Q: The target is the bacterial heat-shock protein Hsp90, with this sequence: MKEITQIVQEMISAHSCYQGLKDAGQAYLDSIGTDMEKQAAKKLIEVTEDSVQSIDEVLEFFQSERGKQVFGEETAANLTKQAKEVKAKDGKYCFCPACTAGVELLKRKAEIL

The starting nanobody, numbered sequentially along its chain, is: EVQLVESGGGLVQPGGSLRLSCAASGRSISYYMMAWYRQAPGKGRELVAGIRSRINTKYADSVKGRFTISRDNAKNTLYLQMNSLRPEDTAVYYCAAALKEPGYYFLVYEGDYDYWGQGTLVTVSS

Structure prediction before any mutation:
Amino acid sequence: MKEITQIVQEMISAHSCYQGLKDAGQAYLDSIGTDMEKQAAKKLIEVTEDSVQSIDEVLEFFQSERGKQVFGEETAANLTKQAKEVKAKDGKYCFCPACTAGVELLKRKAEIL
Amino acid sequence: EVQLVESGGGLVQPGGSLRLSCAASGRSISYYMMAWYRQAPGKGRELVAGIRSRINTKYADSVKGRFTISRDNAKNTLYLQMNSLRPEDTAVYYCAAALKEPGYYFLVYEGDYDYWGQGTLVTVSS
């Protein structure tokens, strides 16, 4: 089981990670052991909840012309298949590395709130 | 395919306020990252504000604290509240949209947006 700090590091280290989420994650990591820790954790959870993507959103992207341009047609088709499999098993969220880390953090948010 | 129509532009005095709307049709805006761009006469199009989700927003430095981007998924509409308007805010304002990529991307480059409205003119003058 990974430490919460490792999960946060993985989430904000993703190449695609938006600066606001990086800032919230780094602020949390910097706050550990200080009296700002709980406030920073609350903000990080709020931004993470706002940032994670649903499986439906990413399925729509993979099937789109832009998705085919970004990933190539063969890779986009494979990702579409994966997304449909996740959805068929009642999965609700994107399976990319950044989203996987964000969803794991949210599942364990009580550990830092 | 999403279709975008801007409204709410007009003539306003310096210090005044306007609210721009971008009505979307064809598809729910919840799937899109959206932005306002503007183009002043003789200049290139520049990002004014972008929104990926409720708190995932970005503003050009020149409009921070004066402009607020928001959206209402139920009305399928994007908004730009513009306060403390200045003559240099005079421009045609465009609504833009792109499907959200997997990951936490925030699109800032004009060429990353696939769908555009026709624009609405804002003139700030005495």
């Amino acid at each position: 089981m990974k430490e919460i700090t490792q999960i946060v590091q993985e989430m904000i280290s993703a190449h695609s990670c938006y600066q606001g989420l990086k800032d919230a994650g780094q602020a949390y990591l910097d706050s550990i052991g200080t009296d700002m820790e709980k406030q920073a954790a609350k903000k990080l959870i709020e931004v993470t909840e706002d940032s994670v993507q649903s499986i439906d959103e990413v399925l729509e992207f993979f099937q789109s012309e832009r998705g085919k341009q970004v990933f190539g047609e063969e890779t986009a088709a494979n990702l579409t298949k994966q997304a449909k499999e996740v959805k068929a098993k009642d999965g609700k969220y994107c399976f990319c590395p950044a989203c996987t880390a964000g969803v794991e953090l949210l599942k364990r948010k009580a550990e830092i709130l | 395919e999403v279709q975008l129509v801007e409204s709410g532009g007009g003539l306003v005095q310096p210090g005044g306020s306007l609210r721009l709307s971008c009505a979307a049709s064809g598809r729910s805006i919840s799937y899109y990252m959206m932005a306002w761009y503007r183009q002043a006469p003789g200049k290139g199009r520049e990002l004014v504000a972008g929104i990926r989700s409720r708190i995932n927003t970005k503003y050009a430095d020149s409009v921070k604290g004066r402009f607020t981007i928001s959206r209402d998924n139920a009305k399928n509409t994007l908004y730009l509240q513009m306060n403390s308007l200045r003559p240099e805010d005079t421009a045609v304002y465009y609504c833009a949209a792109a499907l959200k990529e997997p990951g936490y991307y925030f699109l800032v480059y004009e060429g990353d947006y696939d769908y555009w409205g026709q624009g609405t003119l804002v003139t700030v003058s005495s």

A: Every structure here, and every gain, loss or lack of change in binding, is computed rather than measured.

Q: What does the first trial, Ser30Gly/Tyr105His in the nanobody, do?

A: Predicted binding stays about the same, so the starting design remains the reference. In CDR1, residue 30 only grazes target Glu57 as either serine or glycine. In CDR3, Tyr105 rests against target Ser16 and shares a backbone hydrogen bond with it. Histidine gives up both contacts, which suggests that they are dispensable.

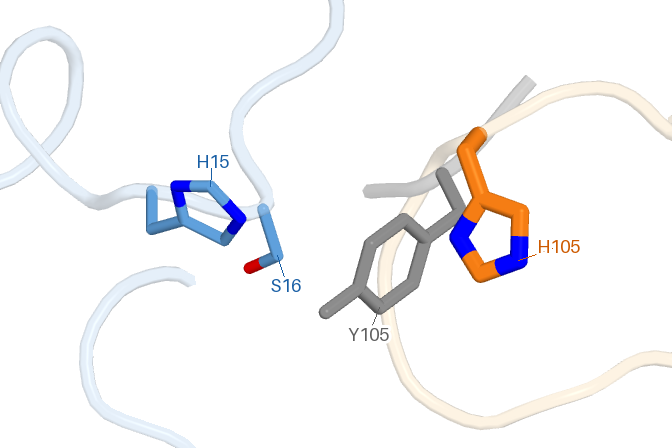
Tyr105His beside target His15 and Ser16, with the old side chain in gray, the new one in orange and target residues in blue. The close-ups each come from a single predicted structure, whose polar contacts are dashed; the text goes by what most predictions agree on, which may be fewer bonds.

Q: What about Arg52Ser/Ile55Val in CDR2?

A: The pair is predicted to weaken binding greatly. In the reference, Arg52 hydrogen-bonds to the backbone of target Ser51, and Ile55 lies against target Glu46, Val47 and Asp50. Shorter side chains may not reach these partners, but the variant cannot be placed reliably on the target, so its contacts are unknown.

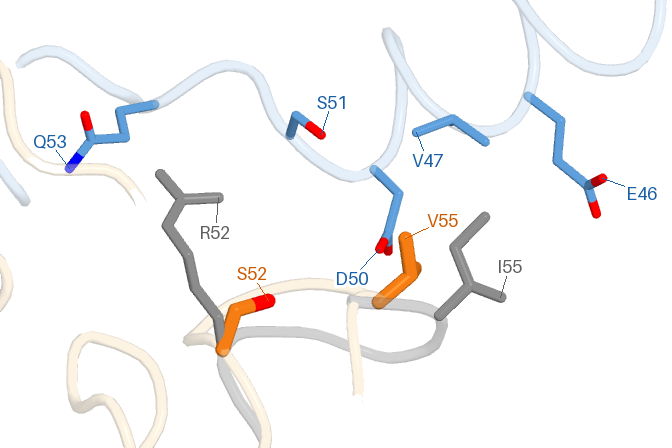
Arg52Ser/Ile55Val laid onto the reference pose, near target Glu46, Val47, Asp50 and Ser51.

Q: How does Thr57Asn/Pro102Met fare?

A: It is predicted to weaken binding. Pro102 in CDR3 nestles against the target's hydrophobic Val58, Phe61 and Phe62. Methionine reaches target Cys94 and Cys96 but leaves Phe61, while Asn57 in CDR2 loses threonine's faint contact with target Tyr18. Proline may fit this patch better, though either mutation could be responsible.

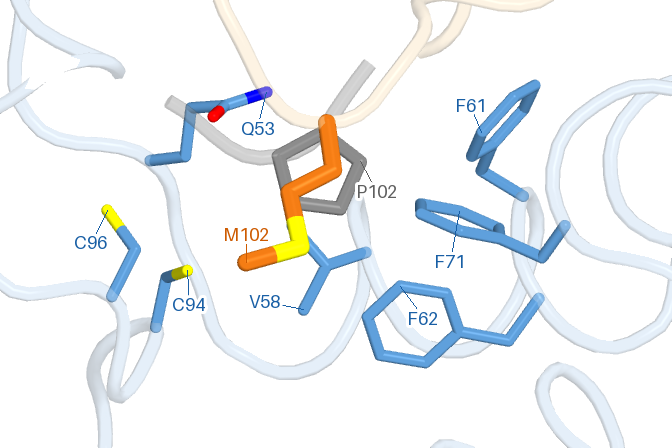
Pro102Met among target Val58, Phe61, Phe62, Cys94 and Cys96.

Q: And Gly111Glu in CDR3?

A: Binding is predicted to be essentially unchanged, and the mutation is not kept. Glycine's backbone hydrogen bond to target Arg66 disappears, and the glutamate hardly meets that arginine. Binder Asp112 forms a salt bridge to it instead, which may compensate.

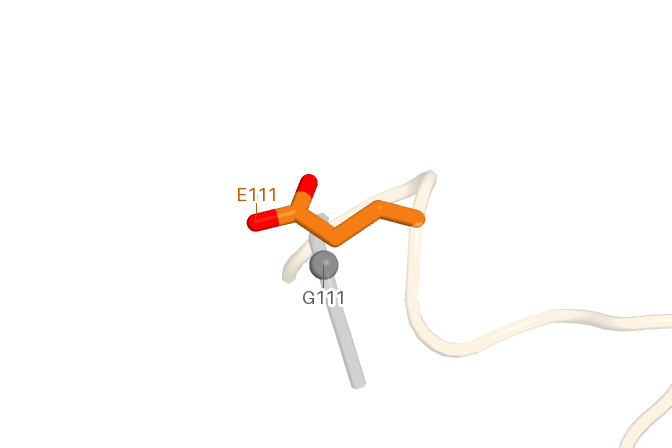
Gly111Glu, with no target residue close enough to draw.

Q: What happens with Tyr31Arg in CDR1?

A: This mutation is predicted to weaken binding. The tyrosine lies across Asp56, Glu57 and Glu60 on a target helix, whereas arginine makes only a salt bridge to Glu60. Binder Asn56 also loses two of its hydrogen-bonding partners, target Asp50 and Ser51. Acidic as the helix is, a broad ring seems to suit it better than a positive charge.

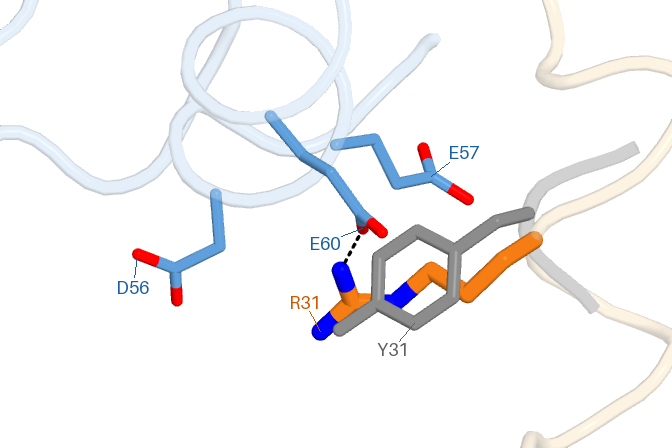
Tyr31Arg beside target Asp56, Glu57 and Glu60.

Q: What comes of Ser53Gly/Tyr113Phe?

A: Together they are predicted to strengthen binding, and this design becomes the reference. Gly53 in CDR2 gives up serine's hydrogen bonds to target Asp50, and residue 113 in CDR3 has no lasting target contact in either form. Elsewhere, binder Lys100 settles against target Glu57, and binder Tyr104 gains a backbone hydrogen bond to target Ser16. The benefit may be indirect and cannot be assigned to either mutation.

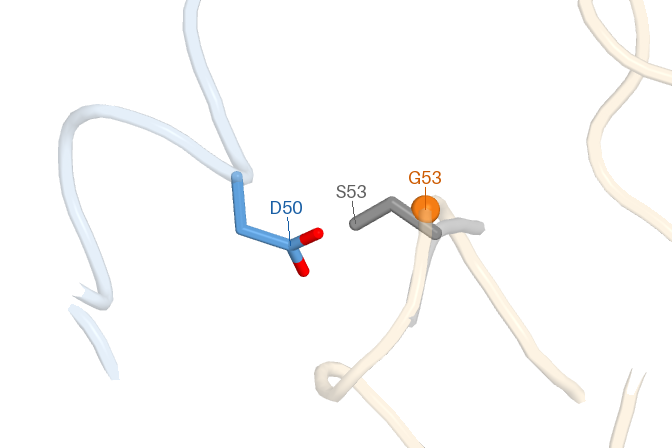
Ser53Gly next to target Asp50.

Q: On that reference, what does Tyr31Phe/Gly111Asp do?

A: It makes little difference to predicted binding, so the reference stands. Phe31 covers target Asp56, Glu57 and Glu60 as tyrosine does, and Asp111 keeps the backbone hydrogen bond to target Arg66. The tyrosine's hydroxyl appears unnecessary.

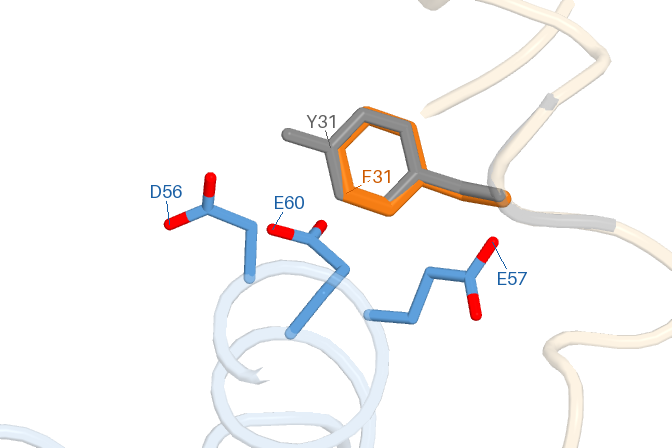
Tyr31Phe with target Asp56, Glu57 and Glu60.

Q: How about Pro102Ala/Gly103Leu in CDR3?

A: These are predicted to weaken binding. Alanine keeps proline's hydrophobic partners, while leucine keeps the backbone hydrogen bond to target Gln53 and adds contact with target Phe71 and Cys96. Those contacts do not explain the decline. A shift in the loops might, since binder Leu99 leaves target Phe61 and binder Arg52 loses its bond to target Ser51.

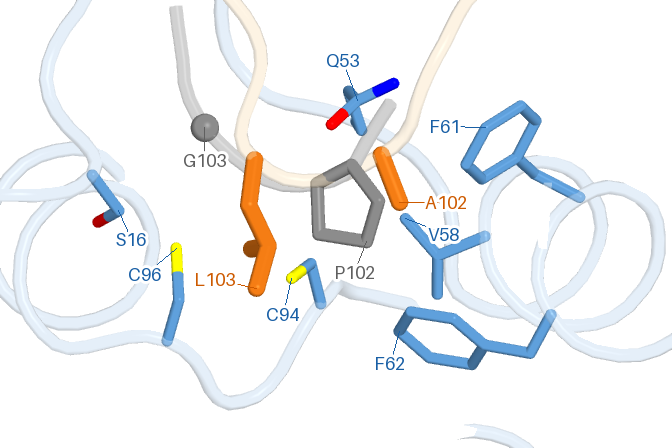
Pro102Ala/Gly103Leu amid target Gln53, Val58, Phe61, Phe62 and Cys96.

Q: What is the result for Gly53Asp/Asp114Trp?

A: The combination is predicted to weaken binding. Asp53 brings a negative charge close to target Asp50 and Glu57. In CDR3, Trp114 leans on target Glu65, Arg66 and Gln69 but forfeits aspartate's salt bridge to Arg66. Repulsion, the missing charge pair or both could account for the result.

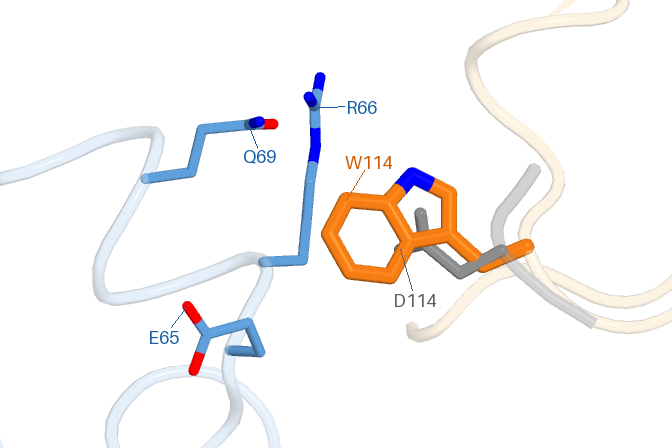
Asp114Trp alongside target Glu65, Arg66 and Gln69.

Q: And Glu101Pro alone?

A: It is predicted to strengthen binding and is carried into the new reference. Proline preserves this CDR3 position's backbone hydrogen bond to target Gln53 and its contact with target Phe61. Binder Lys100 gains a backbone bond to Gln53 as well, and binder Pro102 trades target Val58 for Phe71. Because proline restricts the backbone, it may hold the loop in a favorable shape.

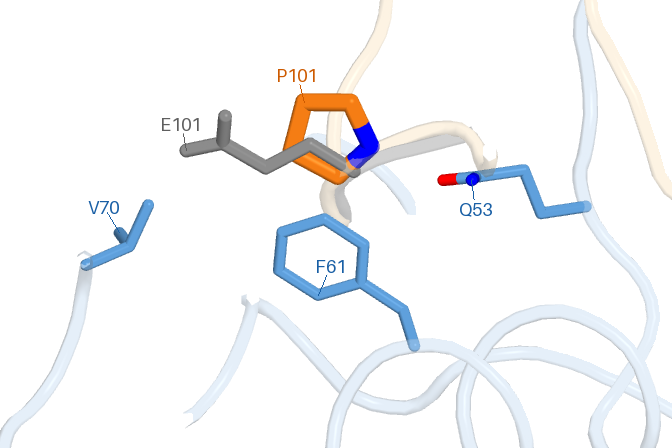
Glu101Pro near target Gln53, Phe61 and Val70.

Q: What does Ile55Phe/Lys100Glu do?

A: It is predicted to weaken binding sharply. Phe55 touches the same residues as isoleucine but loses the backbone hydrogen bond to target Asp50. Glu100 loses both lysine's salt bridge to target Glu57 and its backbone bond to target Gln53. Reversing a charge beside an acidic helix is a plausible cause, although the bulkier residue 55 may contribute.

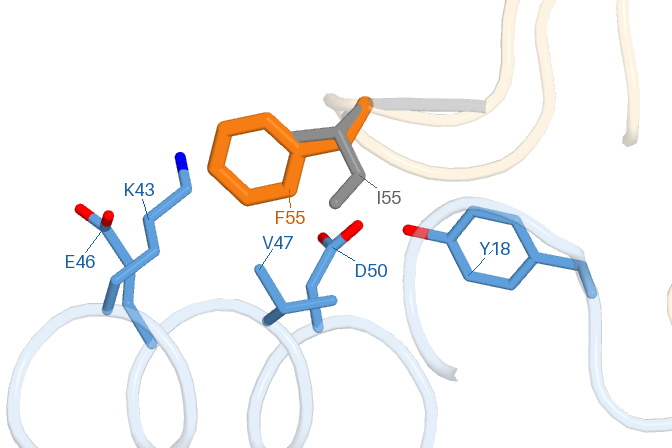
Ile55Phe near target Glu46, Val47 and Asp50, with the old binder laid onto the new pose.

Q: How does Ser28Thr/Leu107Gly turn out?

A: This pair is predicted to strengthen binding, and both mutations join the reference. Neither residue 28 in CDR1 nor residue 107 in CDR3 touches the target consistently, before or after. However, the backbone of binder Gly103 switches its hydrogen bonding from target Gln53 to Ser16 and Cys17. CDR3 may be settling differently, but the trial does not show which mutation matters.

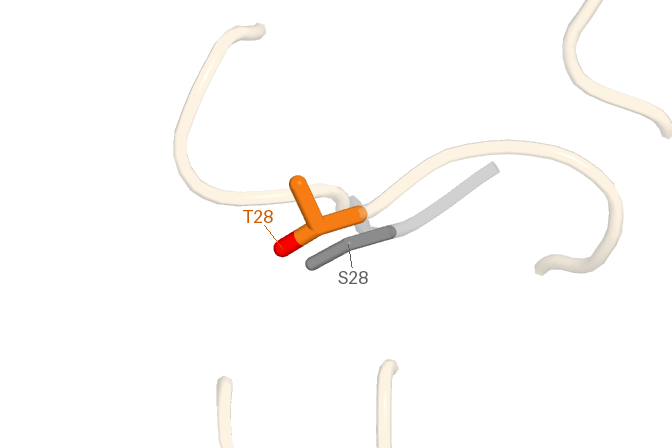
Ser28Thr, with no target residue near enough to show.

Q: What about Tyr31Trp?

A: Predicted binding holds about level, and tyrosine stays. Tryptophan spans the same target residues, Asp56, Glu57 and Glu60. Taken with the phenylalanine and arginine trials, this suggests that an aromatic face matters more than the particular ring.

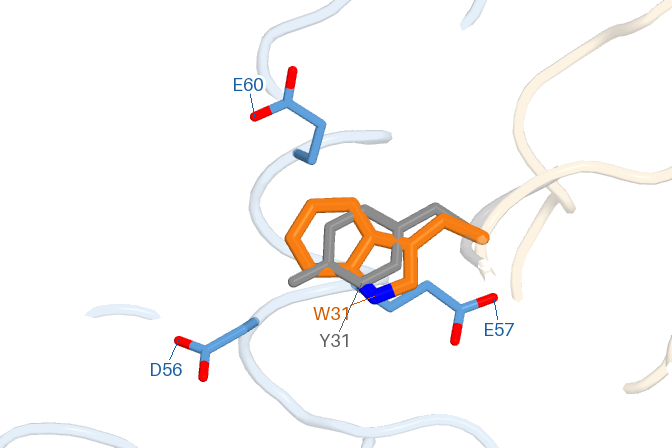
Tyr31Trp against target Asp56, Glu57 and Glu60.

Q: What follows from Pro102Tyr/Gly111Trp?

A: These mutations are predicted to weaken binding severely. Tyr102 retains target Phe61, Phe62 and Phe71 and adds Val58, Cys94 and Cys96, while Trp111 loses the backbone bond to target Arg66. Binder Lys100 and Gly103 also lose backbone bonds to target Gln53 and Ser16, respectively. The extra bulk may distort CDR3 at a cost that wider contact cannot repay.

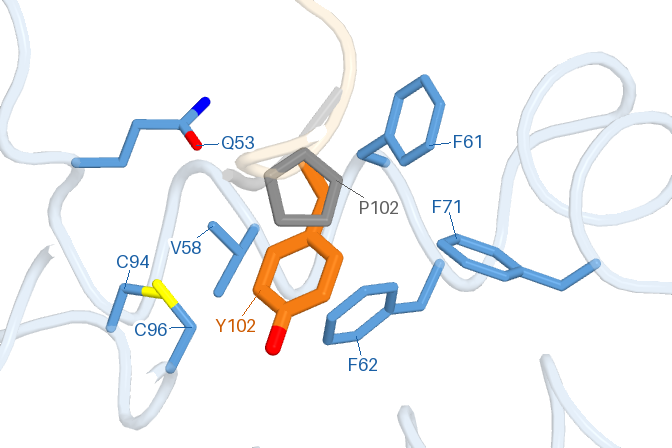
Pro102Tyr among target Val58, Phe61, Phe62, Phe71, Cys94 and Cys96.

Q: And Tyr104Thr in CDR3?

A: On its own, it is predicted to weaken binding greatly. Tyr104 sits among target Met11, Cys17, Tyr18, Leu21, Ser51, Val52, Ala98 and Cys99, hydrogen-bonding to the backbones of Tyr18 and Ala98. Threonine reaches only the target loop from Ser16 to Tyr18. It makes new hydrogen bonds there, but probably leaves a largely hydrophobic pocket empty.

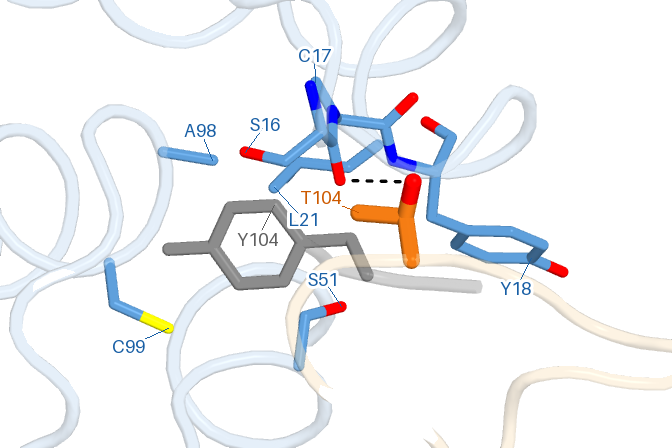
Tyr104Thr with target Ser16, Cys17, Tyr18, Leu21, Ser51, Ala98 and Cys99.

Q: How does Arg52Thr/Asp114Ser compare with the reference?

A: Much weaker binding is predicted. Arg52 lies against target Tyr18 and Ser51 and bonds to the latter's backbone, whereas threonine only brushes Tyr18. Ser114 loses the salt bridge to target Arg66. Two separate anchors seem to go at once, so their shares of the loss are unclear.

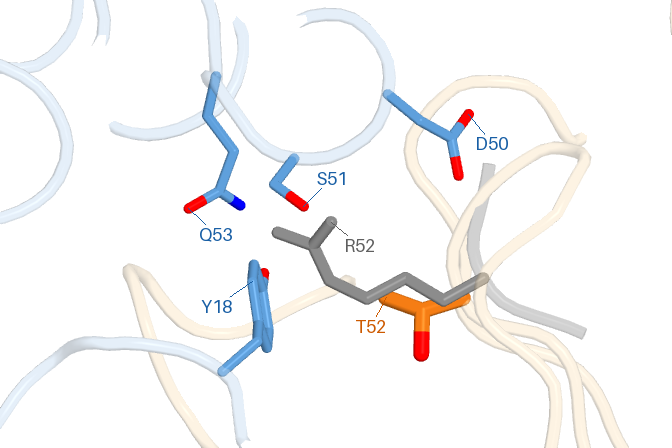
Arg52Thr near target Tyr18, Asp50, Ser51 and Gln53.

Q: What does Arg52His/Gly103Ala do?

A: It is predicted to weaken binding by a wide margin. His52 still meets target Tyr18 but loses the bond to target Ser51. Ala103 touches target Ser16, yet lacks glycine's backbone bonds to target Ser16 and Cys17. Histidine may be too short, and even a methyl group may disturb the loop at 103, but neither effect is isolated.

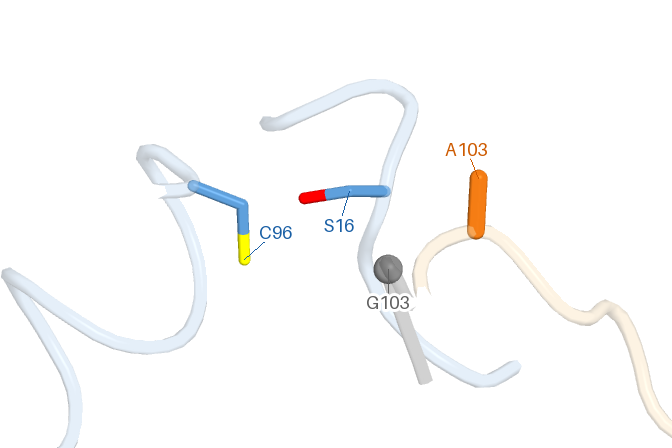
Gly103Ala beside target Ser16 and Cys96.

Q: Which design is best overall?

A: It is the reference carrying Ser28Thr/Ser53Gly/Glu101Pro/Leu107Gly/Tyr113Phe. Together these mutations are predicted to strengthen binding greatly over the start, and the interface is modelled with confidence.

Its sequence is: EVQLVESGGGLVQPGGSLRLSCAASGRTISYYMMAWYRQAPGKGRELVAGIRGRINTKYADSVKGRFTISRDNAKNTLYLQMNSLRPEDTAVYYCAAALKPPGYYFGVYEGDFDYWGQGTLVTVSS

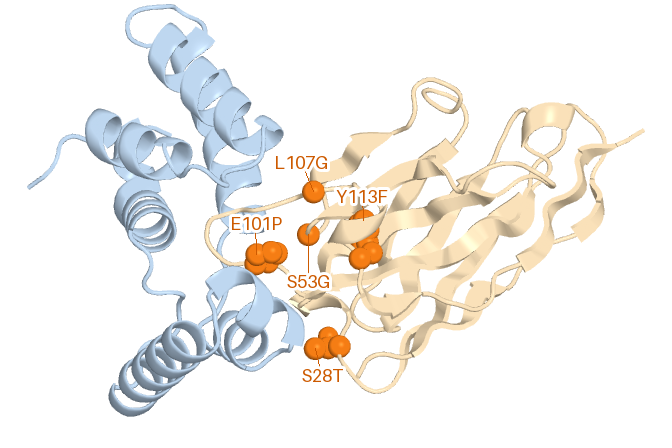
The whole final complex, with the target in pale blue, the binder in pale orange and side chains that differ from the start as orange spheres.

Q: What does this target want from a binder?

A: The predictions favor an interface built around CDR3. The clearest case is binder Tyr104, whose large ring fills the site around target Leu21, Val52 and Ala98. They also favor proline at binder position 101, against target Phe61, and an aromatic residue at binder position 31, where tyrosine, phenylalanine and tryptophan serve about equally.

Paired mutations give less direct support for keeping the binder's compact Pro102 and Gly103, its long Arg52 reaching target Ser51, and its hydrophobic Ile55 against target Val47. The same holds for two charge pairs, binder Lys100 with target Glu57 and binder Asp114 with target Arg66.

The predictions disfavor a small residue at binder position 104 and arginine at 31. Designs that shorten residue 52, enlarge 102 or 103, or put an acid at 53 or 100 also fare worse. The favored mutations leave the main contacting side chains in place and appear to work by adjusting the loops that present them.